# Editing a nanobody against a DUF342 domain protein

The target is a DUF342 domain-containing protein from Nitrospinota, and the sequence used here may be just one domain of it. The site of interest is helical, running from Arg40 to Asp63 and taking in Phe81 and Lys85 further along the chain.

Target sequence: MSGLKSAWEISLEKSDKMVPGAKKRKKLTRKQKETIAEIRKECQAAIADKDVTLQHKLAHLEDRIPPEQLEIESEKLRQEFAEEKERLEKEMESRIEAVRESSQ

The binder is a 118-residue nanobody, with binding loops CDR1, CDR2 and CDR3.

Starting sequence: EVQLQASGGGLVQPGGSLRLSCAASGIDLDGPPMSWYRQAPGKQREVVATIFPSGRTFYQDSVEGRFTISRDMAKNTVYLQMNSLKPEDTAVYFCNARYFGFFLKSYWGQGTQVTVSS

The predicted pose of the binder on its target:
């Protein structure tokens, strides 16, 4: 029975059941929508900062180290960026969910 | 719609100066990092300078001390003041905004040619 739906599909259904219906989850207020938009904008700005910083760091490495070491060091920097981006996105989603569940 | 329009390129002698301008529309300059990139013939595009929403700046090592990135919020325009120009600065210069809507996205202006030659 559990194999009929994946964990991902079950997660989507729980989200739908928490959202649909007039009673269970109130329609977002104008203020809630504006707050969510600002949270997204802040996350996007933080990711952009880290991405541009990465580009400068990569350019610096290209000028200063041999090609065989360049690939290793570049991959470390890219991995650090990917991890920080994921952390920022998860923090954003948590903040958005908290706004959705607040009472007005 | 985000649009970036770069201008101010030209031909100058070594040691000369140019000021590039990037007029932005559809975006506030205090939202995303704004950058100048350049691409020399046969080379990959490289970041030259960035101004962040906070006003903090980063520069490529080869231009630091010679180039200054700035912005005029009233004109919604980013500038690159280029002093002490060298032949190695010869390139097409592009303005960039690293803006994230639904997806991570860069917006690019048209390039402006800078040529430093005797």
């Amino acid at each position: 029975m559990s194999g009929l739906k994946s964990a991902w599909e079950i997660s989507l259904e729980k989200s739908d059941k928490m959202v649909p219906g007039a009673k269970k989850r109130k329609k977002l207020t104008r203020k809630q929508k504006e707050t969510i938009a600002e949270i997204r904008k802040e996350c996007q700005a933080a990711i952009a900062d880290k991405d541009v910083t990465l580009q400068h760091k990569l350019a610096h490495l290209e000028d200063r180290i041999p090609p065989e070491q360049l690939e290793i060091e570049s991959e470390k920097l890219r991995q650090e960026f990917a991890e920080e981006k994921e952390r920022l996105e998860k923090e954003m989603e948590s903040r958005i969910e908290a706004v959705r569940e607040s009472s007005q | 719609e985000v649009q970036l329009q770069a201008s101010g390129g030209g031909l100058v002698q070594p040691g000369g100066s140019l000021r590039l301008s990037c007029a932005a529309s559809g975006i506030d300059l205090d939202g995303p990092p704004m950058s100048w990139y350049r691409q020399a013939p046969g080379k990959q595009r490289e970041v030259v300078a960035t101004i962040f929403p906070s006003g903090r700046t980063f520069y490529q090592d080869s231009v630091e001390g010679r180039f200054t990135i700035s912005r005029d919020m009233a004109k919604n325009t980013v500038y690159l003041q280029m002093n002490s120009l060298k032949p190695e600065d010869t390139a097409v210069y592009f303005c960039n905004a690293r803006y994230f809507g639904f997806f991570l996205k860069s917006y690019w202006g048209q390039g402006t040619q800078v040529t430093v030659s005797s």

Every structure and binding effect here is a prediction and may be mistaken. Residues are numbered sequentially along each chain, not by an antibody scheme. Each variant is made from, and compared with, the best design so far, called the parent. Edits are always to the binder.

1. Phe58Met/Phe100Trp changes a phenylalanine in CDR2 and another in CDR3. Neither has contacts to describe, since the starting design has no reliable placement on the target. The modelled interface improves greatly, and this variant becomes the parent. Met58 lies against the target's Thr53 and His56, while Trp100 covers its Gln44, Ile47, Ala48 and Lys85. A flexible methionine and a broad indole ring plausibly fit the helical surface better, though their contributions cannot be separated.

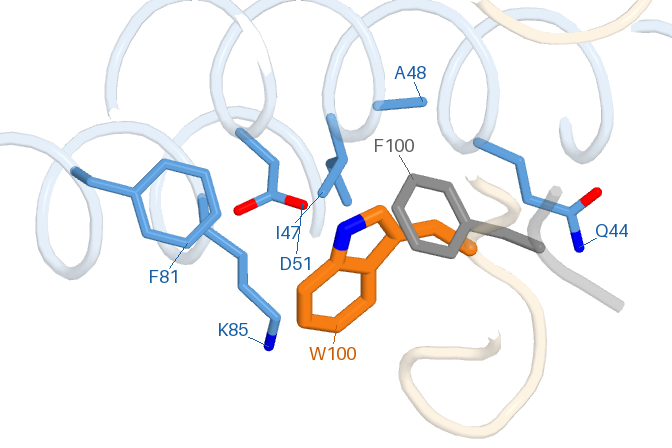
Phe100Trp, with the old side chain in gray, the new one in orange and target residues, including Ile47, Asp51, Phe81 and Lys85, in blue. Here and below, any dashes link polar atoms that lie close in one sampled model; the description keeps to bonds found in a majority of the models.

2. Ser35Asn/Phe52Met/Met58Asn alters CDR1 and CDR2. In the parent, Ser35 grazes the target's Val52, the binder's Phe52 rests on Asp49 and Val52, and Met58 meets Thr53 and His56. The modelled interface deteriorates. Met52 keeps the same partners, but Asn58 reaches only His56 and Asn35 has no lasting contact. The pose shifts, taking the binder's Arg98 from Val52 to Gln55. Shorter, polar asparagine probably covers less of the helix than Met58 did.

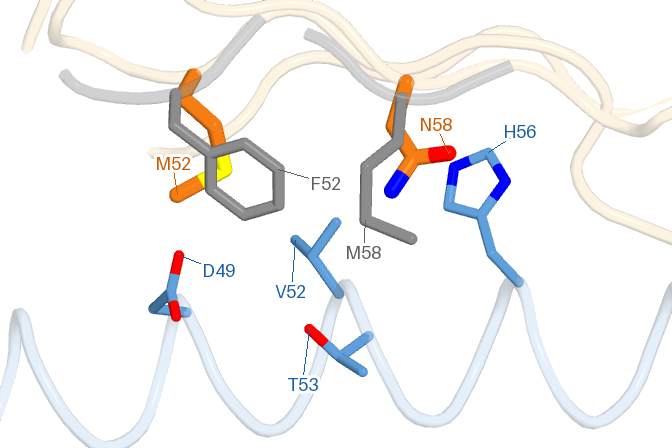
Phe52Met and Met58Asn beside the target's Asp49, Val52, Thr53 and His56.

3. Pro33Thr/Arg98Gln replaces a CDR1 proline that sits against the target's Ala48 and Val52, and a CDR3 arginine that touches Val52 and forms a salt bridge with Asp51. The modelled interface deteriorates sharply, leaving no dependable pose. Neutral glutamine cannot make the salt bridge, and threonine lacks the ring with which proline stiffens a loop. Either loss could be responsible.

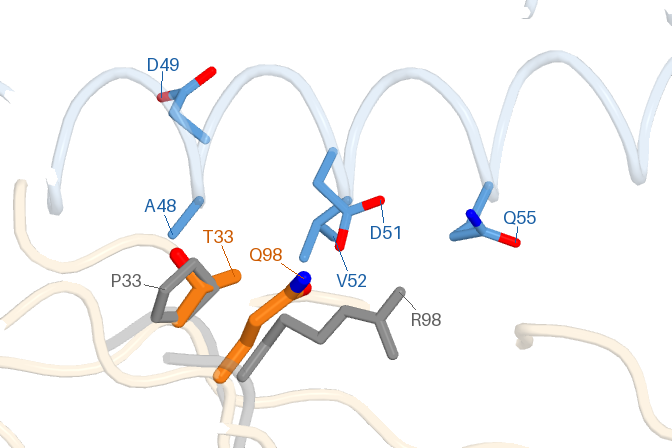
Arg98Gln and Pro33Thr overlaid on the parent's pose, near the target's Ala48, Asp51 and Val52.

4. Pro33Lys/Phe52Ser/Tyr59His edits the two binder residues that lie on the target's Ala48, Asp49 and Val52, along with a CDR2 tyrosine that only brushes His56. The result is a large deterioration in the modelled interface, and the nanobody cannot be placed with confidence. A charged lysine and a tiny serine are probably poor substitutes for two rings covering a partly nonpolar patch.

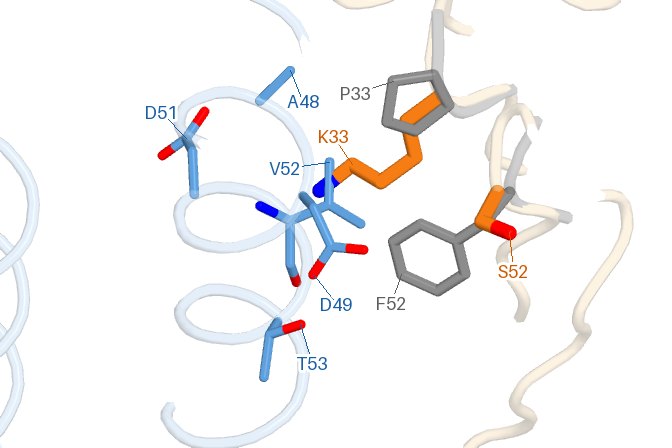
Pro33Lys and Phe52Ser overlaid on the parent's pose, with the target's Ala48, Asp49 and Val52.

5. Thr50Val/Arg98Glu removes a hydroxyl and reverses a charge. Thr50, in CDR2, touches the target's Val52 and His56 and hydrogen-bonds to the histidine, while Arg98 pairs with Asp51. Here the modelled interface deteriorates. The nanobody adopts a different pose, with Val50 against the target's Lys76 and Glu98 in faint contact with Lys57, Lys76 and Glu80. Repulsion between Glu98 and Asp51, together with the missing hydrogen bond, may make the original arrangement unattractive.

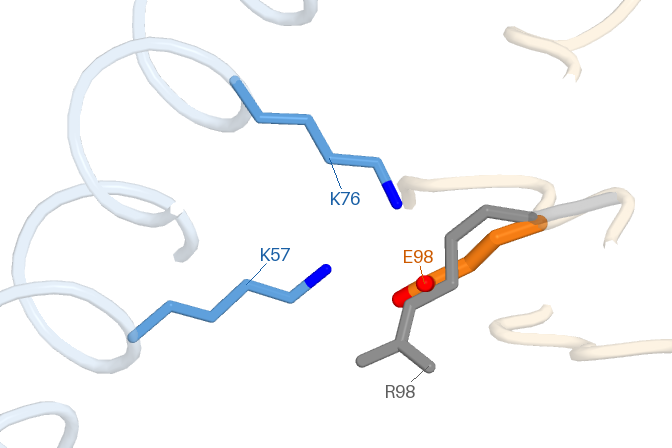
Arg98Glu with the parent overlaid on the variant's pose, near the target's Lys57 and Lys76.

6. Met58Ser/Trp100Leu shrinks the side chain lying on the target's Thr53 and His56 and the one spanning Gln44, Ile47, Ala48 and Lys85. The modelled interface deteriorates severely, and no convincing pose remains. Leucine is still hydrophobic but offers much less surface than tryptophan, and serine has little of methionine's reach. Size seems to matter at one or both positions.

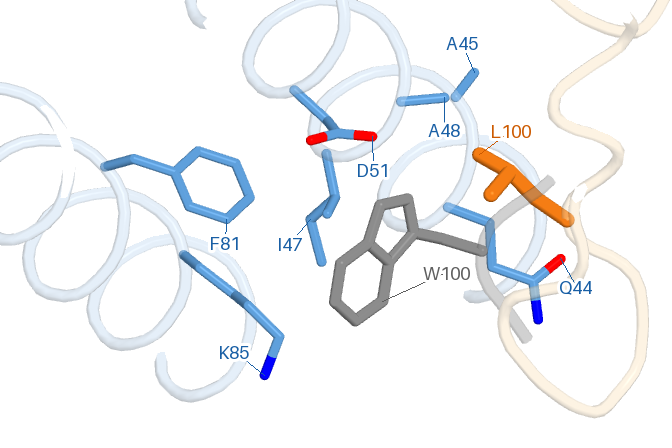
Trp100Leu overlaid on the parent's pose, among target residues including Gln44, Ile47, Ala48 and Lys85.

7. Thr50Val/Tyr59Phe takes a hydroxyl from each of two CDR2 residues while nearly preserving their shapes. Thr50 is hydrogen-bonded to the target's His56, which Tyr59 touches only lightly. Deterioration of the modelled interface is large, with no trustworthy placement. Valine cannot supply threonine's hydrogen bond, which makes it the likelier cause, and it also appears in variant 5. It is never tested alone, however.

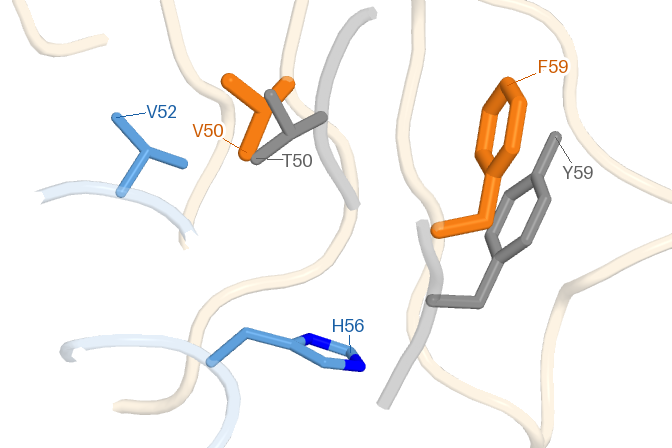
Thr50Val and Tyr59Phe with the target's Val52 and His56.

8. Pro33Val/Phe52Tyr makes two modest substitutions around the target's Val52, where the proline also meets Ala48 and the phenylalanine meets Asp49. The modelled interface deteriorates heavily and the pose becomes uncertain. Valine is nonpolar like proline, so the proline's shape or backbone restraint may be what counts. Alternatively, tyrosine's added hydroxyl may not fit.

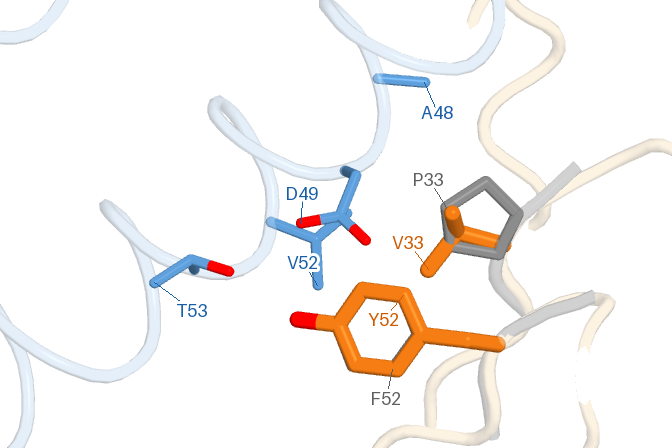
Phe52Tyr and Pro33Val overlaid on the parent's pose, beside the target's Ala48, Asp49, Val52 and Thr53.

9. Phe52Leu/Arg56Ser changes two CDR2 neighbours of the target's Asp49. Phe52 lies across it and Val52, while the binder's Arg56 forms a salt bridge with it. With these edits the modelled interface deteriorates. Leu52 retains only Asp49, and Ser56 makes no consistent contact. Met58 picks up Val52 and Arg98 settles against Asp51 and Gln55, but this apparently does not repay the lost ring and charge pair.

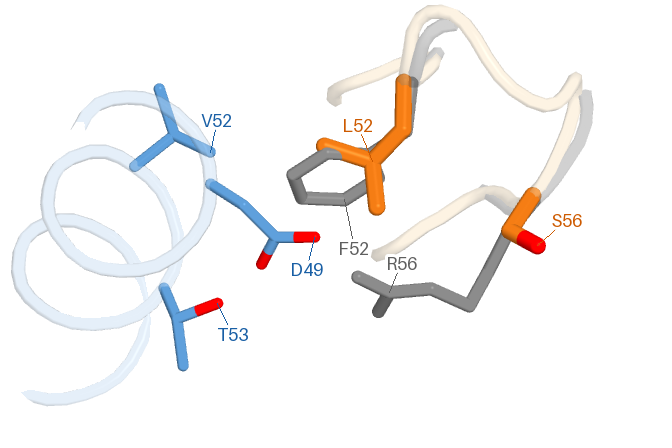
Phe52Leu and Arg56Ser near the target's Asp49, Val52 and Thr53.

10. Pro33Leu/Ser35Asp/Tyr59Lys swaps the proline on the target's Ala48 and Val52, the serine at the edge of Val52 and the tyrosine at the edge of His56. The modelled interface deteriorates markedly, with no well-defined pose. Leucine may crowd the proline's spot, and aspartate brings a negative charge toward a nonpolar valine flanked by acidic residues. The lysine's part cannot be read from this combination.

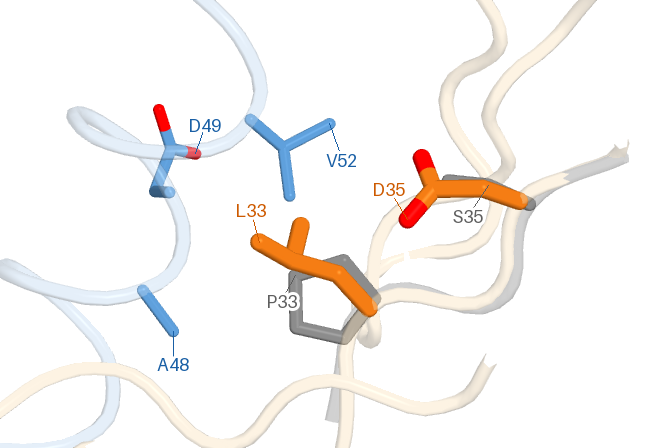
Pro33Leu and Ser35Asp overlaid on the parent's pose, with the target's Ala48, Asp49 and Val52.

11. Thr50Tyr/Trp100Val enlarges the residue that hydrogen-bonds to the target's His56 and reduces the one covering Gln44, Ile47, Ala48 and Lys85. A steep deterioration of the modelled interface follows, and the binder has no secure placement. Tyrosine has a hydroxyl but holds it much farther out than threonine does, while valine probably leaves much of the tryptophan's patch bare.

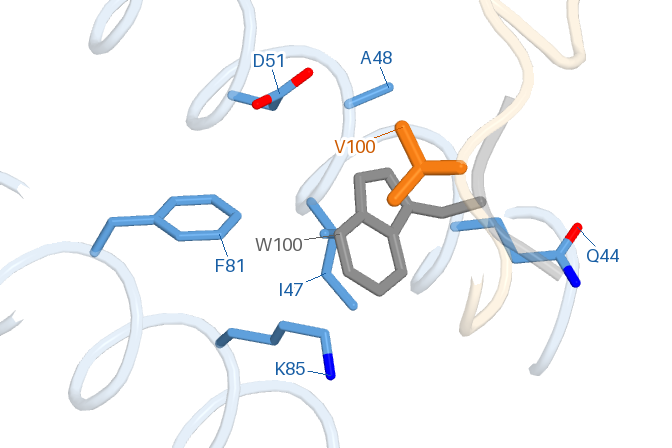
Trp100Val with target residues including Ile47, Asp51, Phe81 and Lys85.

12. Tyr59Lys/Ser106Asn changes the tyrosine that skims the target's His56 and a CDR3 serine with no regular target contact. The modelled interface improves, making this the new parent. Lys59 still only skims His56, and Asn106 stays off the target. Elsewhere, Arg98 adds close contact with Asp51 and Gln55, and Trp100 gains a hydrogen bond to Asp51, now lying against Ile47, Asp51, Phe81 and Lys85. The benefit looks indirect, perhaps from a change in how CDR3 is seated.

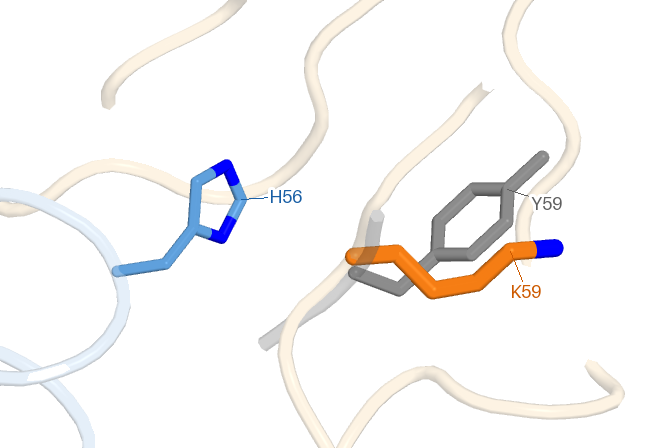
Tyr59Lys next to the target's His56.

13. Met58Gln/Trp100Val replaces the methionine on the target's Thr53 and His56, and the tryptophan that bridges Ile47 and Phe81 while hydrogen-bonding to Asp51. Relative to the parent, the modelled interface deteriorates. Gln58 holds only His56, Val100 just grazes Gln44, and Arg98 loses Gln55. Valine has neither the indole's span nor its hydrogen-bond donor. Glutamine is about as long as methionine, so the lost Thr53 contact hints that nonpolar character matters at position 58 too.

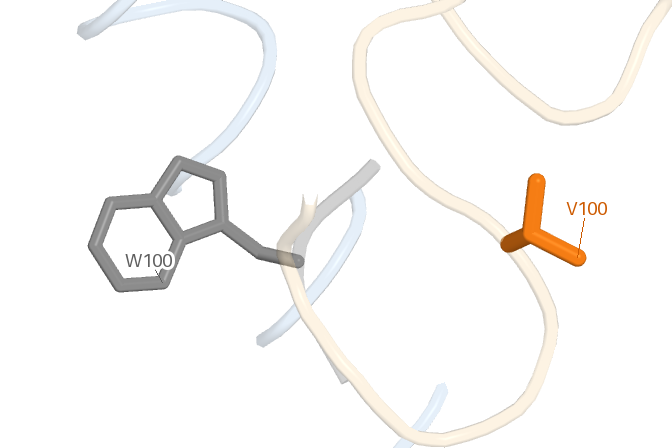
Trp100Val with the parent overlaid on the variant's pose, and no target residue near enough to draw.

14. Thr50Phe/Arg98Trp puts aromatic rings in place of the threonine bonded to the target's His56 and the arginine that pairs with Asp51 and lies along Val52 and Gln55. The modelled interface deteriorates drastically, and no credible pose is found. Both the threonine's hydrogen bond and the salt bridge are given up, and the bulky rings may not fit between the two proteins.

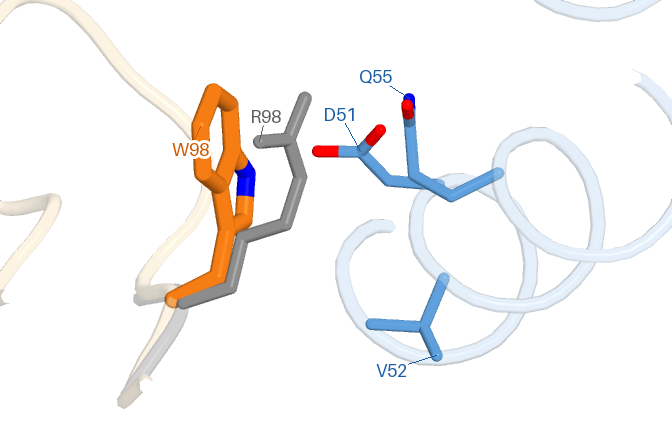
Arg98Trp overlaid on the parent's pose, beside the target's Asp51, Val52 and Gln55.

15. Leu29Val/Gly101Gln/Lys105Tyr edits one CDR1 position and two in CDR3. Leu29 and Lys105 have no persistent target contacts, and Gly101 only brushes the target's Gln44. This time the modelled interface improves, and the variant takes over as parent. Gln101 now rests against Gln44, while Val29 and Tyr105 make no lasting contact. Adding a side chain where glycine had none is the most visible explanation, though the other edits could help by shaping the loops.

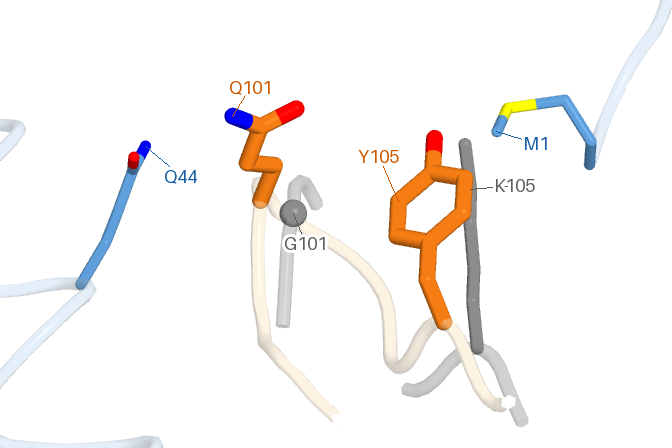
Gly101Gln and Lys105Tyr with the target's Met1 and Gln44.

16. Trp100Val/Tyr105Leu pairs an edit to the tryptophan on the target's Ile47, Asp51, Phe81 and Lys85 with one to a tyrosine that has no steady partner. The modelled interface deteriorates. Val100 touches Gln44, Ile47 and Ala48 but loses Asp51, Phe81 and Lys85, and Leu105 remains out of contact. Arg98 also lets go of Gln55, and Gln101 of Gln44, suggesting that the tryptophan helps position its neighbours.

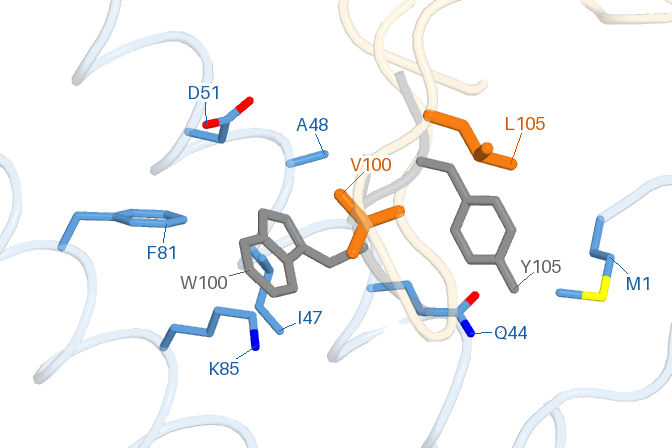
Trp100Val and Tyr105Leu with target residues including Gln44, Ile47, Asp51, Phe81 and Lys85.

17. Pro33Ile/Phe52Lys/Gln101Arg changes the two rings lying over the target's Ala48, Asp49 and Val52, plus the glutamine on Gln44. The modelled interface suffers a large deterioration, and its pose can no longer be trusted. Lysine might in principle pair with Asp49, but it lacks a flat face to lay over Val52. With the proline also gone and an arginine added, the cause is unresolved.

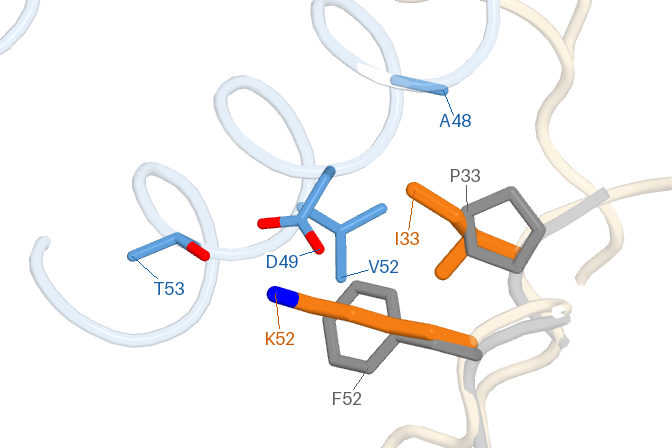
Phe52Lys and Pro33Ile overlaid on the parent's pose, near the target's Ala48, Asp49 and Val52.

18. Lys59Tyr/Phe102Ile restores the original residue at the fringe of the target's His56 and replaces a CDR3 phenylalanine that just reaches Arg40. The modelled interface is essentially unchanged, so the parent stays. Tyr59 touches His56 as lightly as lysine did, and Ile102 has no stable contact. Both positions appear peripheral, which cautions against crediting Lys59 for the gain in variant 12.

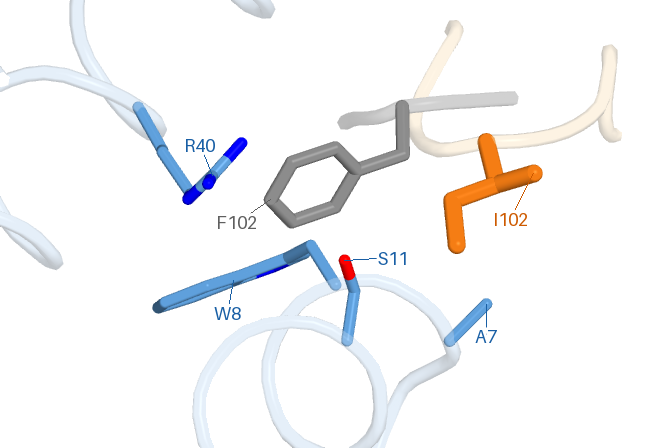
Phe102Ile with the target's Ala7, Trp8, Ser11 and Arg40.

The best design overall is variant 15, carrying Leu29Val/Phe58Met/Tyr59Lys/Phe100Trp/Gly101Gln/Lys105Tyr/Ser106Asn. Its modelled interface is greatly improved over the start and is predicted with confidence.

Final sequence: EVQLQASGGGLVQPGGSLRLSCAASGIDVDGPPMSWYRQAPGKQREVVATIFPSGRTMKQDSVEGRFTISRDMAKNTVYLQMNSLKPEDTAVYFCNARYWQFFLYNYWGQGTQVTVSS

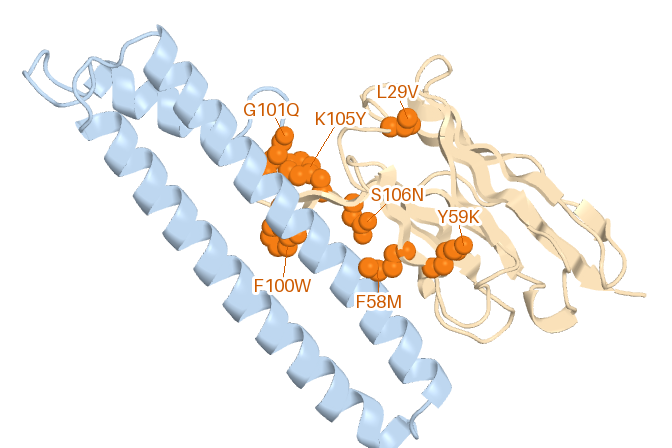
The whole final complex, with the target in pale blue, the binder in pale orange and side chains that differ from the start as orange spheres.

On this target, the predictions favor a binder that covers the nonpolar parts of the helices and pairs with the polar groups beside them. In CDR3, that means a large aromatic at position 100, where tryptophan spans the target's Ile47, Phe81 and Lys85 and hydrogen-bonds to Asp51. It also means a positive Arg98 for Asp51, and probably a side chain such as Gln101 to meet Gln44.

In the other loops, the predictions favor compact Pro33 and aromatic Phe52 around the target's Val52, a positive Arg56 for Asp49, a small hydrogen-bonding Thr50 for His56, and a long, nonpolar Met58 over Thr53 and His56. The binder's framework contributes as well, with Val47 against Gln55 and His56, and Gln60 hydrogen-bonded to His56. Its Glu46 sits near the like-charged Glu62 and Asp63, a possible weakness that no variant tests.

Because every variant combines edits, these preferences are inferences. Positions 59 and 102 look comparatively tolerant. What the predictions disfavor is shrinking Trp100, making position 58 polar, giving up either salt bridge, replacing Pro33 or Phe52, and trading Thr50 for a nonpolar or bulky residue.